# Reading the interface between a minibinder and an archaeal DUF504 protein

The surface in question belongs to an archaeal DUF504 domain-containing protein and combines aromatic and aliphatic side chains on strands and short helices with loops rich in serine, lysine and arginine. A helical minibinder of 79 residues covered it, mainly with its second and third helices. All structures and binding effects here were predicted in silico, not measured.

Target sequence: MRKNPLQEIINRIIWEKGDARIKYIDRKGEERIRSMDPGEIEKAGSSFIILRDGTMIPYHRLVLVEYRGKILYRRRDWERKWTGKNTS

Starting binder: SEYYREKLIRLVLENDDFDDVFIDFYRKASDDEKKIVDDAFEKIVEAYENGESYESKVEILSKAFDENPDFFKRVLSLQ

Computed backbone of the complex, before any changes:
Amino acid sequence: MRKNPLQEIINRIIWEKGDARIKYIDRKGEERIRSMDPGEIEKAGSSFIILRDGTMIPYHRLVLVEYRGKILYRRRDWERKWTGKNTS
Amino acid sequence: SEYYREKLIRLVLENDDFDDVFIDFYRKASDDEKKIVDDAFEKIVEAYENGESYESKVEILSKAFDENPDFFKRVLSLQ
């Protein structure tokens, strides 16, 4: 049975240690789109990527996954403004 | 109630933070409880990948809530 395709993609990147670009929505800072370095990833859970610092990023916050020059996942609405949220 | 349904929608579609209470719950949740969350989140990931409308994603979450309303009310009331 196929698992979440993003989980499989992220697991592959972790195992193969190839060049990857992973971008996601991060609401904590002023920058709403952040890059995730594969080295920050502790493991790929079923619904969340778990980072070494204990942070959990749900897969639906990923906007781009590029691996070895190929786009493997892209949210089709990510060029829309994630900047529409103000903190304060 | 409609309050918790709307809270689920905001959490997932409007990128509200998952607080530490929810994170701790999910880490300790049974496989059956994780599956409820996982099924809903997987459909949302697919909807984003397919470019589905905001309203379509609201319907996905509303259906997930309706299938397990007591579960979502409990989990979301912890926040």

A script chose the swaps, and each trial was built on and compared with the best design so far. Swaps always refer to the binder.

## Helices 2 and 3 beside the target's serine loop

Trial 1 made the swap E42->S in helix 3, where the glutamate only grazed target N4. It was predicted to be harmless but brought no gain, so it was not kept. The serine rested against N4, suggesting that this contact did not require a long, charged side chain.

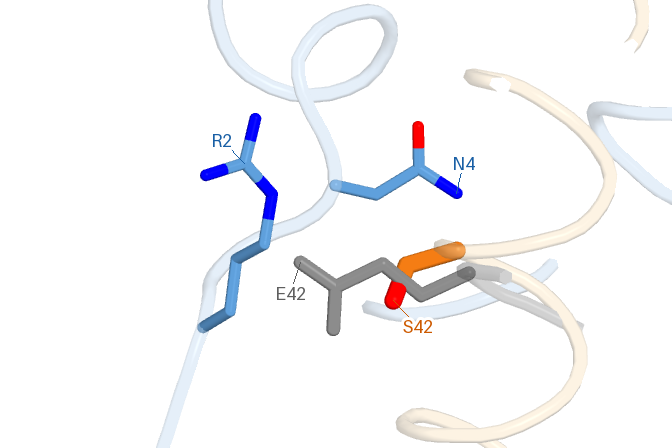
E42->S beside target R2 and N4, with the old side chain gray, the new one orange and target residues blue. In every panel, a dashed line is a polar contact in that particular model; some don't hold up in repeat predictions, and the text doesn't count them.

Trial 2 tried Y26->R in helix 2. The tyrosine had hydrogen-bonded to target S46 and lain against target F48 and M56. Predicted binding was weaker. Arginine still reached F48 and M56, but the S46 bond disappeared and the binder shifted, pulling its V12 and I44 off target H60. That rearrangement may have cost more than the new contacts of binder F18 and D19 returned.

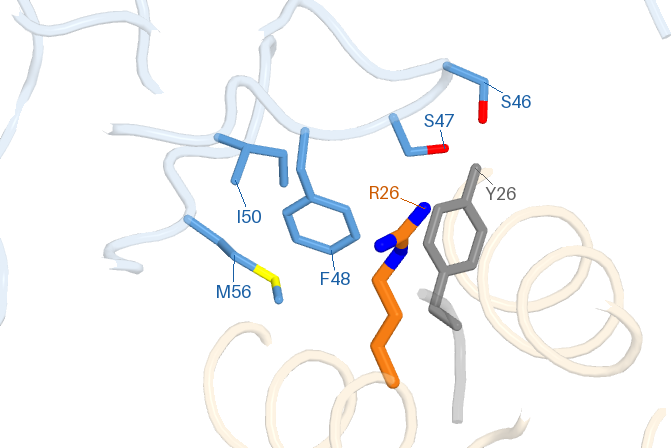
Y26->R with target S46, S47, F48 and M56.

Trial 3 combined L11->D + Y26->W + N50->D. Besides the tyrosine's contacts, this involved only light touches, from L11 to target R61 and from N50 to target R76. The design ranked lower. Tryptophan covered target F48 and M56 without bonding to S46, D11 found no steady partner, and D50 still skimmed R76. New salt bridges elsewhere did not compensate, and no single swap could be blamed.

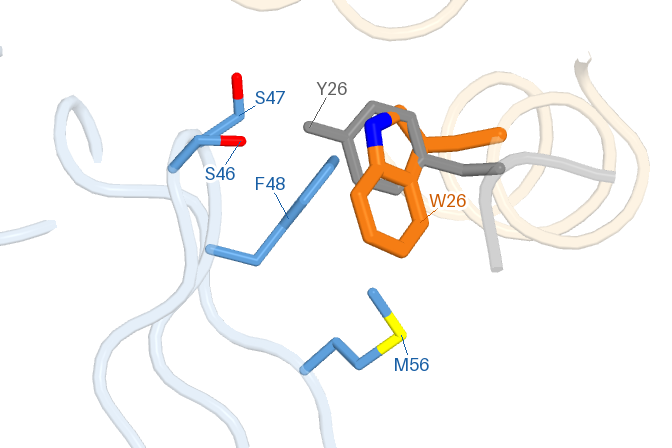
Y26->W facing target S46, F48 and M56.

In trial 4, D38->N altered a helix 3 aspartate that hydrogen-bonded to target S46 and S47. Predicted affinity fell sharply, and the binder could no longer be placed with confidence. Asparagine is nearly the same size, so the charge probably mattered: a carboxylate accepts hydrogen bonds from serine hydroxyls more strongly than an amide does.

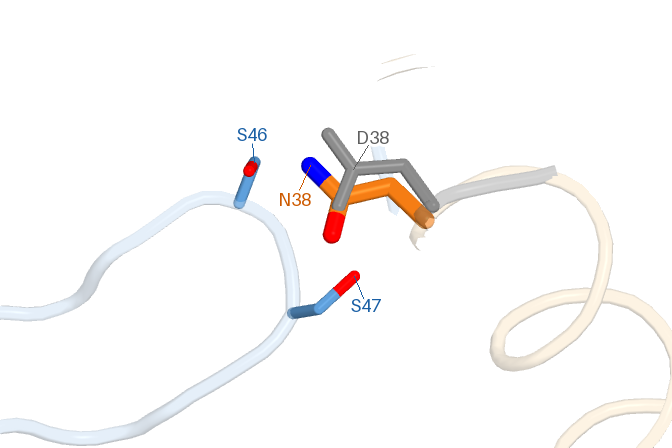
D38->N near target S46 and S47, with the variant laid onto the earlier pose.

## Helix 3 along the target's short helices

Trial 5 brought together Y26->A + V45->S + E49->Y. Y26 had its contacts with target S46, F48 and M56, while V45 sat against target L6, Y59 and H60, and E49 against target Y73. The design ranked about level and was set aside. Alanine and serine made only faint contact, but the new tyrosine spread across target P5, L6, I9 and Y73. Its broad ring may have offset the losses, though it was never tested alone.

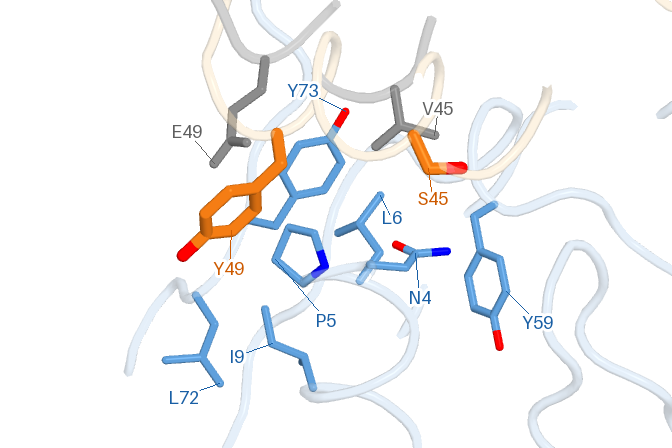
E49->Y and V45->S among target P5, L6, I9, Y59 and Y73.

Trial 6, F41->T, replaced a helix 3 ring lodged among target S47, F48 and H60. The swap was predicted to be harmful. Threonine hydrogen-bonded to S47 and touched target Y59, but reached neither F48 nor H60. A new polar bond was apparently poor payment for the lost aromatic packing.

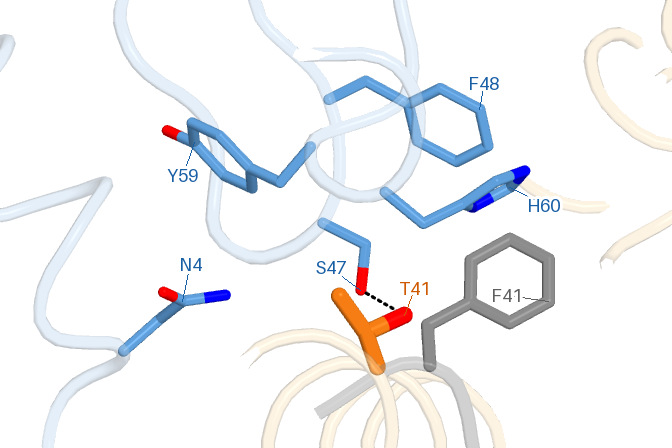
F41->T with target S47, F48, Y59 and H60.

Trial 7 put F41->N into that same space between target S47, F48 and H60. Predicted binding was far weaker, with no dependable docking position. Together with threonine, this suggested a site that needs nonpolar bulk, of which asparagine offers even less.

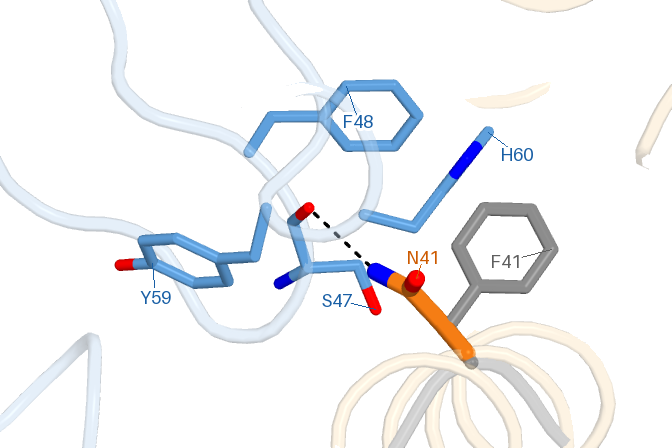
F41->N among target S47, F48, Y59 and H60.

## The face around target F48, P58 and H60

Y26->F, in trial 8, removed just the hydroxyl from the ring that bonded to target S46 and leaned on F48 and M56. The design ranked far lower. Phenylalanine kept only the F48 contact. Losing the hydroxyl may have let the ring slip, but the contacts did not explain so large a drop, since the alanine in trial 5 had given up more.

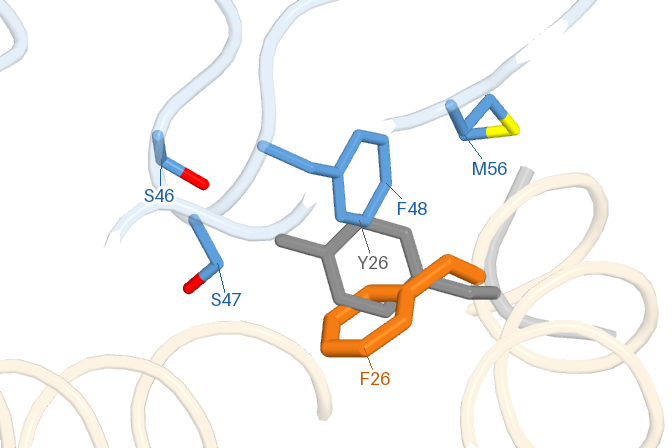
Y26->F next to target S46, F48 and M56.

Trial 9 added a hydroxyl through F18->Y, on a helix 2 ring that touched target F48 and P58. Predicted affinity hardly moved, and the swap was not adopted. Tyrosine stayed on P58 and exchanged the F48 contact for a hydrogen bond to target H60, seemingly an even trade.

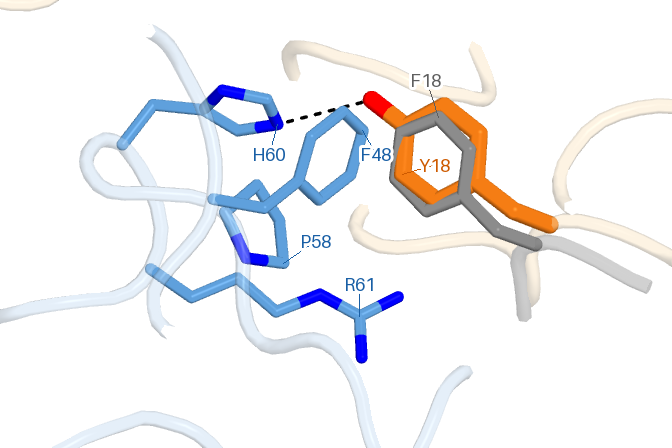
F18->Y with target F48, P58, H60 and R61.

Trial 10 was V12->Q + D38->F + F41->A. V12, in helix 1, had rested on target H60, D38 had bonded to the target's two serines, and F41 had met target S47, F48 and H60. The combination was predicted to be very harmful and gave no reliable complex. That fitted the single swaps at 38 and 41, and left the effect of the glutamine unknown.

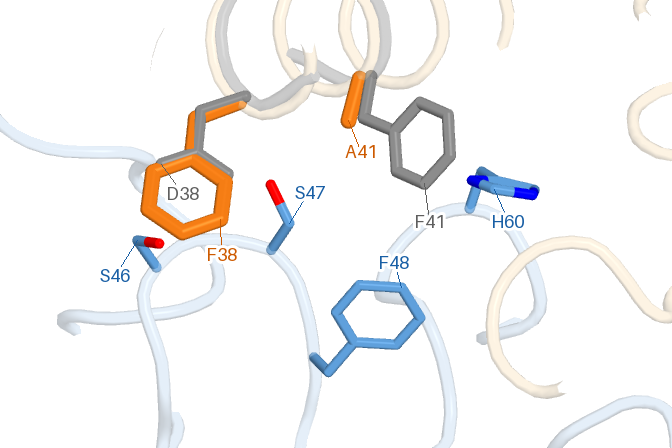
F41->A and D38->F near target S46, S47, F48 and H60, superimposed on the earlier pose.

Trial 11 tested Y26->L, putting an aliphatic side chain where tyrosine met target S46, F48 and M56. Predicted binding weakened greatly, and the binder's placement became uncertain. With no trustworthy contacts to read, the cause stayed unclear, but hydrophobicity alone did not seem to satisfy this position.

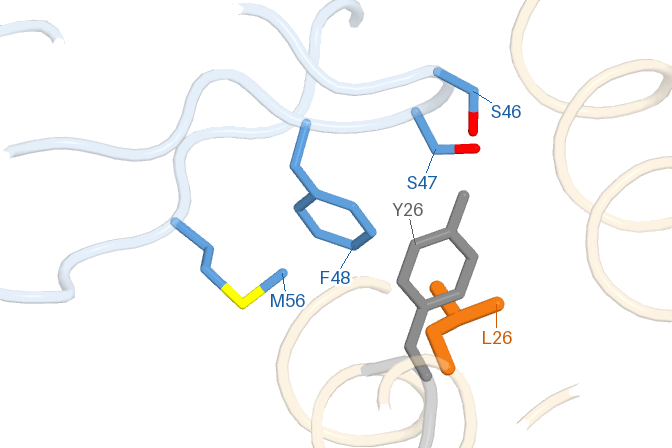
Y26->L beside target S46, F48 and M56.

With F18->L, trial 12 removed the ring that lay on target F48 and P58. The swap was predicted to be harmless, though not helpful, and F18 stayed. Leucine left both partners and merely brushed target R27, so the packing at position 18 probably contributed little.

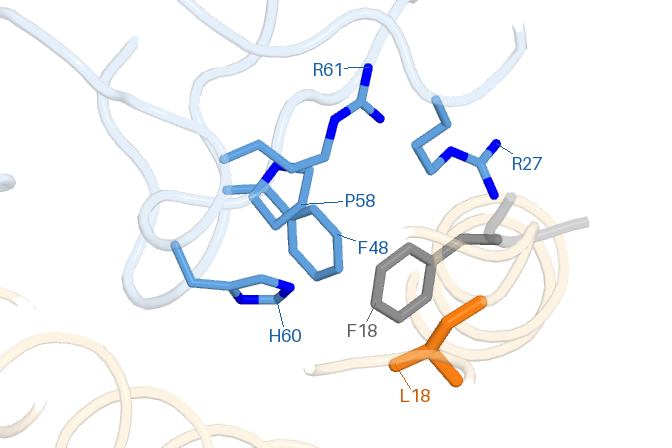
F18->L with target R27, F48, P58 and H60.

## The far end of helix 3

Trial 13 applied I44->L + E46->I + N50->K. I44 had touched target H60, E46 had no steady partner, and N50 just reached target R76. Predicted affinity rose, making this the best design so far, and all three swaps were carried forward.

L44 stayed on H60, I46 brushed target P5, and K50 remained marginal. New backbone hydrogen bonds joined binder V45 to target Y73 and binder Y48 to target R76. Meanwhile binder Y26 and D38 lost their bonds to target S46, and Y26 left M56, so those contacts were not indispensable. Helix 3 may have seated better, although no one swap could take the credit.

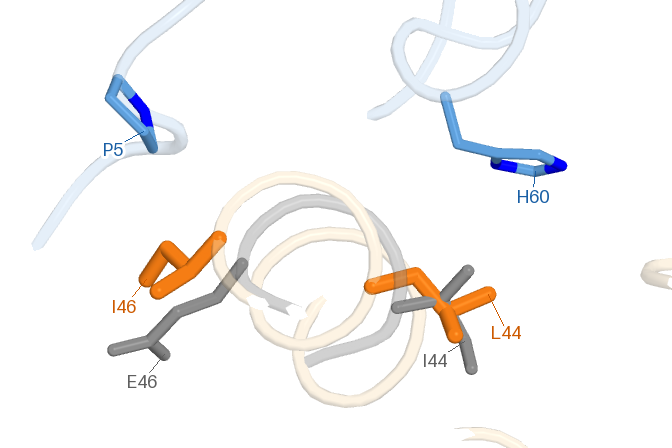
I44->L and E46->I next to target H60 and P5.

Trial 14 introduced Y26->I + D38->Y + Y48->D. By then Y26 touched only target F48, and D38 bonded only to target S47. Y48 lay against target H60, R75 and D77, with its backbone bonded to R76. The design ranked much lower and had no convincing bound arrangement. Replacing a broad ring with a carboxylate near D77 could have hurt, but positions 26 and 38 had already proved sensitive.

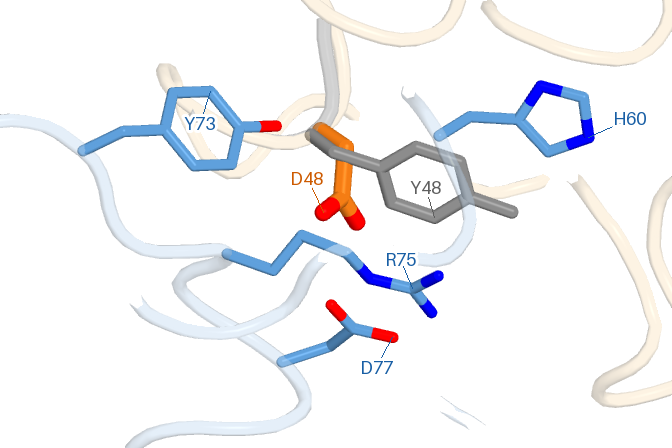
Y48->D near target H60, Y73, R75 and D77, overlaid on the earlier pose.

## Helix 2 and its neighbors on helix 3

Trial 15 made the swap D16->P at the start of helix 2, where the aspartate now only skimmed target I25, R27 and R61. Predicted binding was stronger, and this became the best design so far. Proline settled against all three, binder V12 gained a backbone hydrogen bond to R61, and binder D17 met target K28. Proline is well suited to the start of a helix, and its ring probably fitted the isoleucine and the nonpolar stems of the arginines.

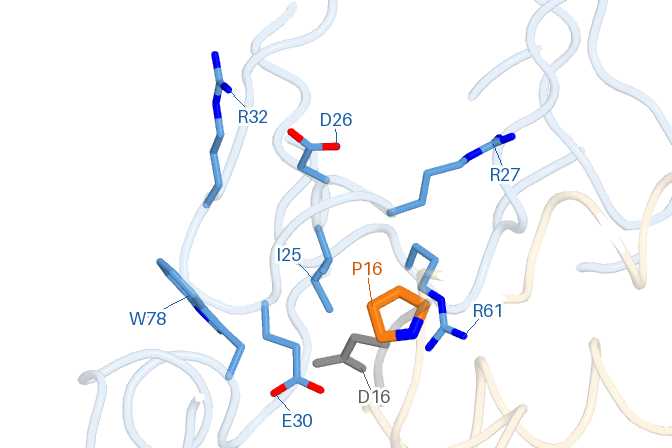
D16->P among target I25, R27 and R61.

Trial 16 tried P16->Y + R27->W + E42->N. The proline had the packing just described, and binder R27 hydrogen-bonded to the backbone of target G54 while resting on M56. E42 by now touched target N4 and formed a salt bridge with R2. Predicted affinity fell steeply. Y16 kept target I25 and made a backbone bond to R61, but W27 held no lasting contact and N42 lacked the salt bridge. Binder F41 also left target S47. Any of these losses could have contributed.

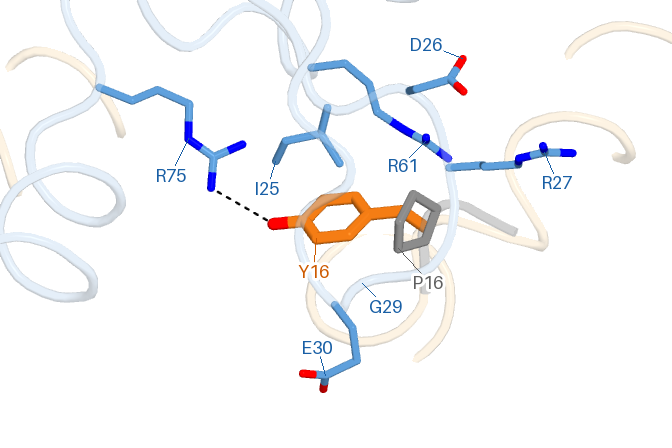
P16->Y beside target I25, R27 and R61.

In trial 17, F41->K placed a long, charged side chain where the ring met target S47, F48 and H60. The swap was predicted to be severely harmful, leaving no well-defined binding mode. Lysine has length but no flat face, and burying its charge there would probably be costly.

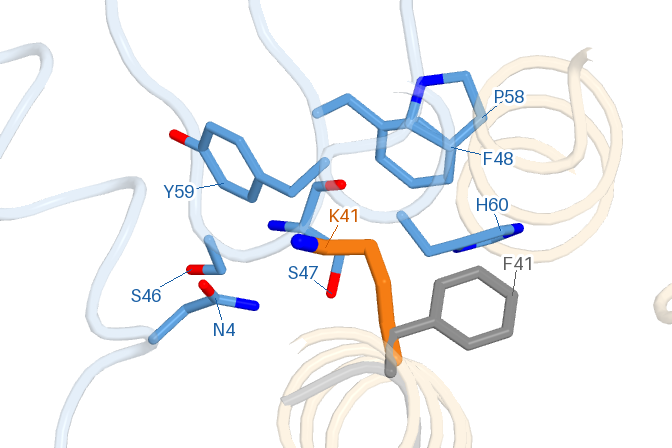
F41->K among target S47, F48 and H60, modelled onto the earlier pose.

## What this surface wants

The best design overall came from trial 15 and carried D16->P + I44->L + E46->I + N50->K. It ranked far higher than the starting binder, with a confidently predicted interface.

Final binder: SEYYREKLIRLVLENPDFDDVFIDFYRKASDDEKKIVDDAFEKLVIAYEKGESYESKVEILSKAFDENPDFFKRVLSLQ

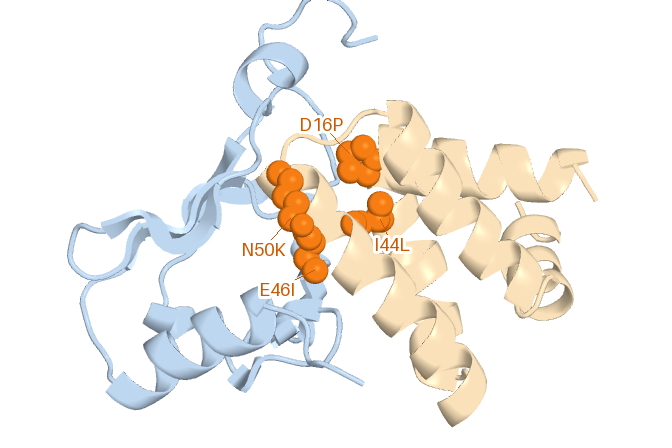
The final complex, with the target pale blue, the binder pale orange and the changed side chains as orange spheres.

The predictions favored an aromatic F41 among target S47, F48 and H60, a carboxylate at binder position 38 facing target S47, and a compact proline at 16 against target I25, R27 and R61. At position 26, tyrosine beat every single replacement, even phenylalanine, although its bond to target S46 was absent from the final model.

Further along helix 3, the favored design used nonpolar L44, V45 and I46 and aromatic Y48 to cover target P5, L6, Y59, H60, Y73 and R75. Binder R27 bonded to target G54, and binder D19, D20 and E42 formed salt bridges with target R61, R27 and R2, respectively. None of these roles was isolated by a single swap.

Binder position 18, and position 42 in the starting design, tolerated change. The predictions argued most clearly against small polar or charged side chains at 41, against removing the charge at 38, and against treating Y26 as just another hydrophobic residue.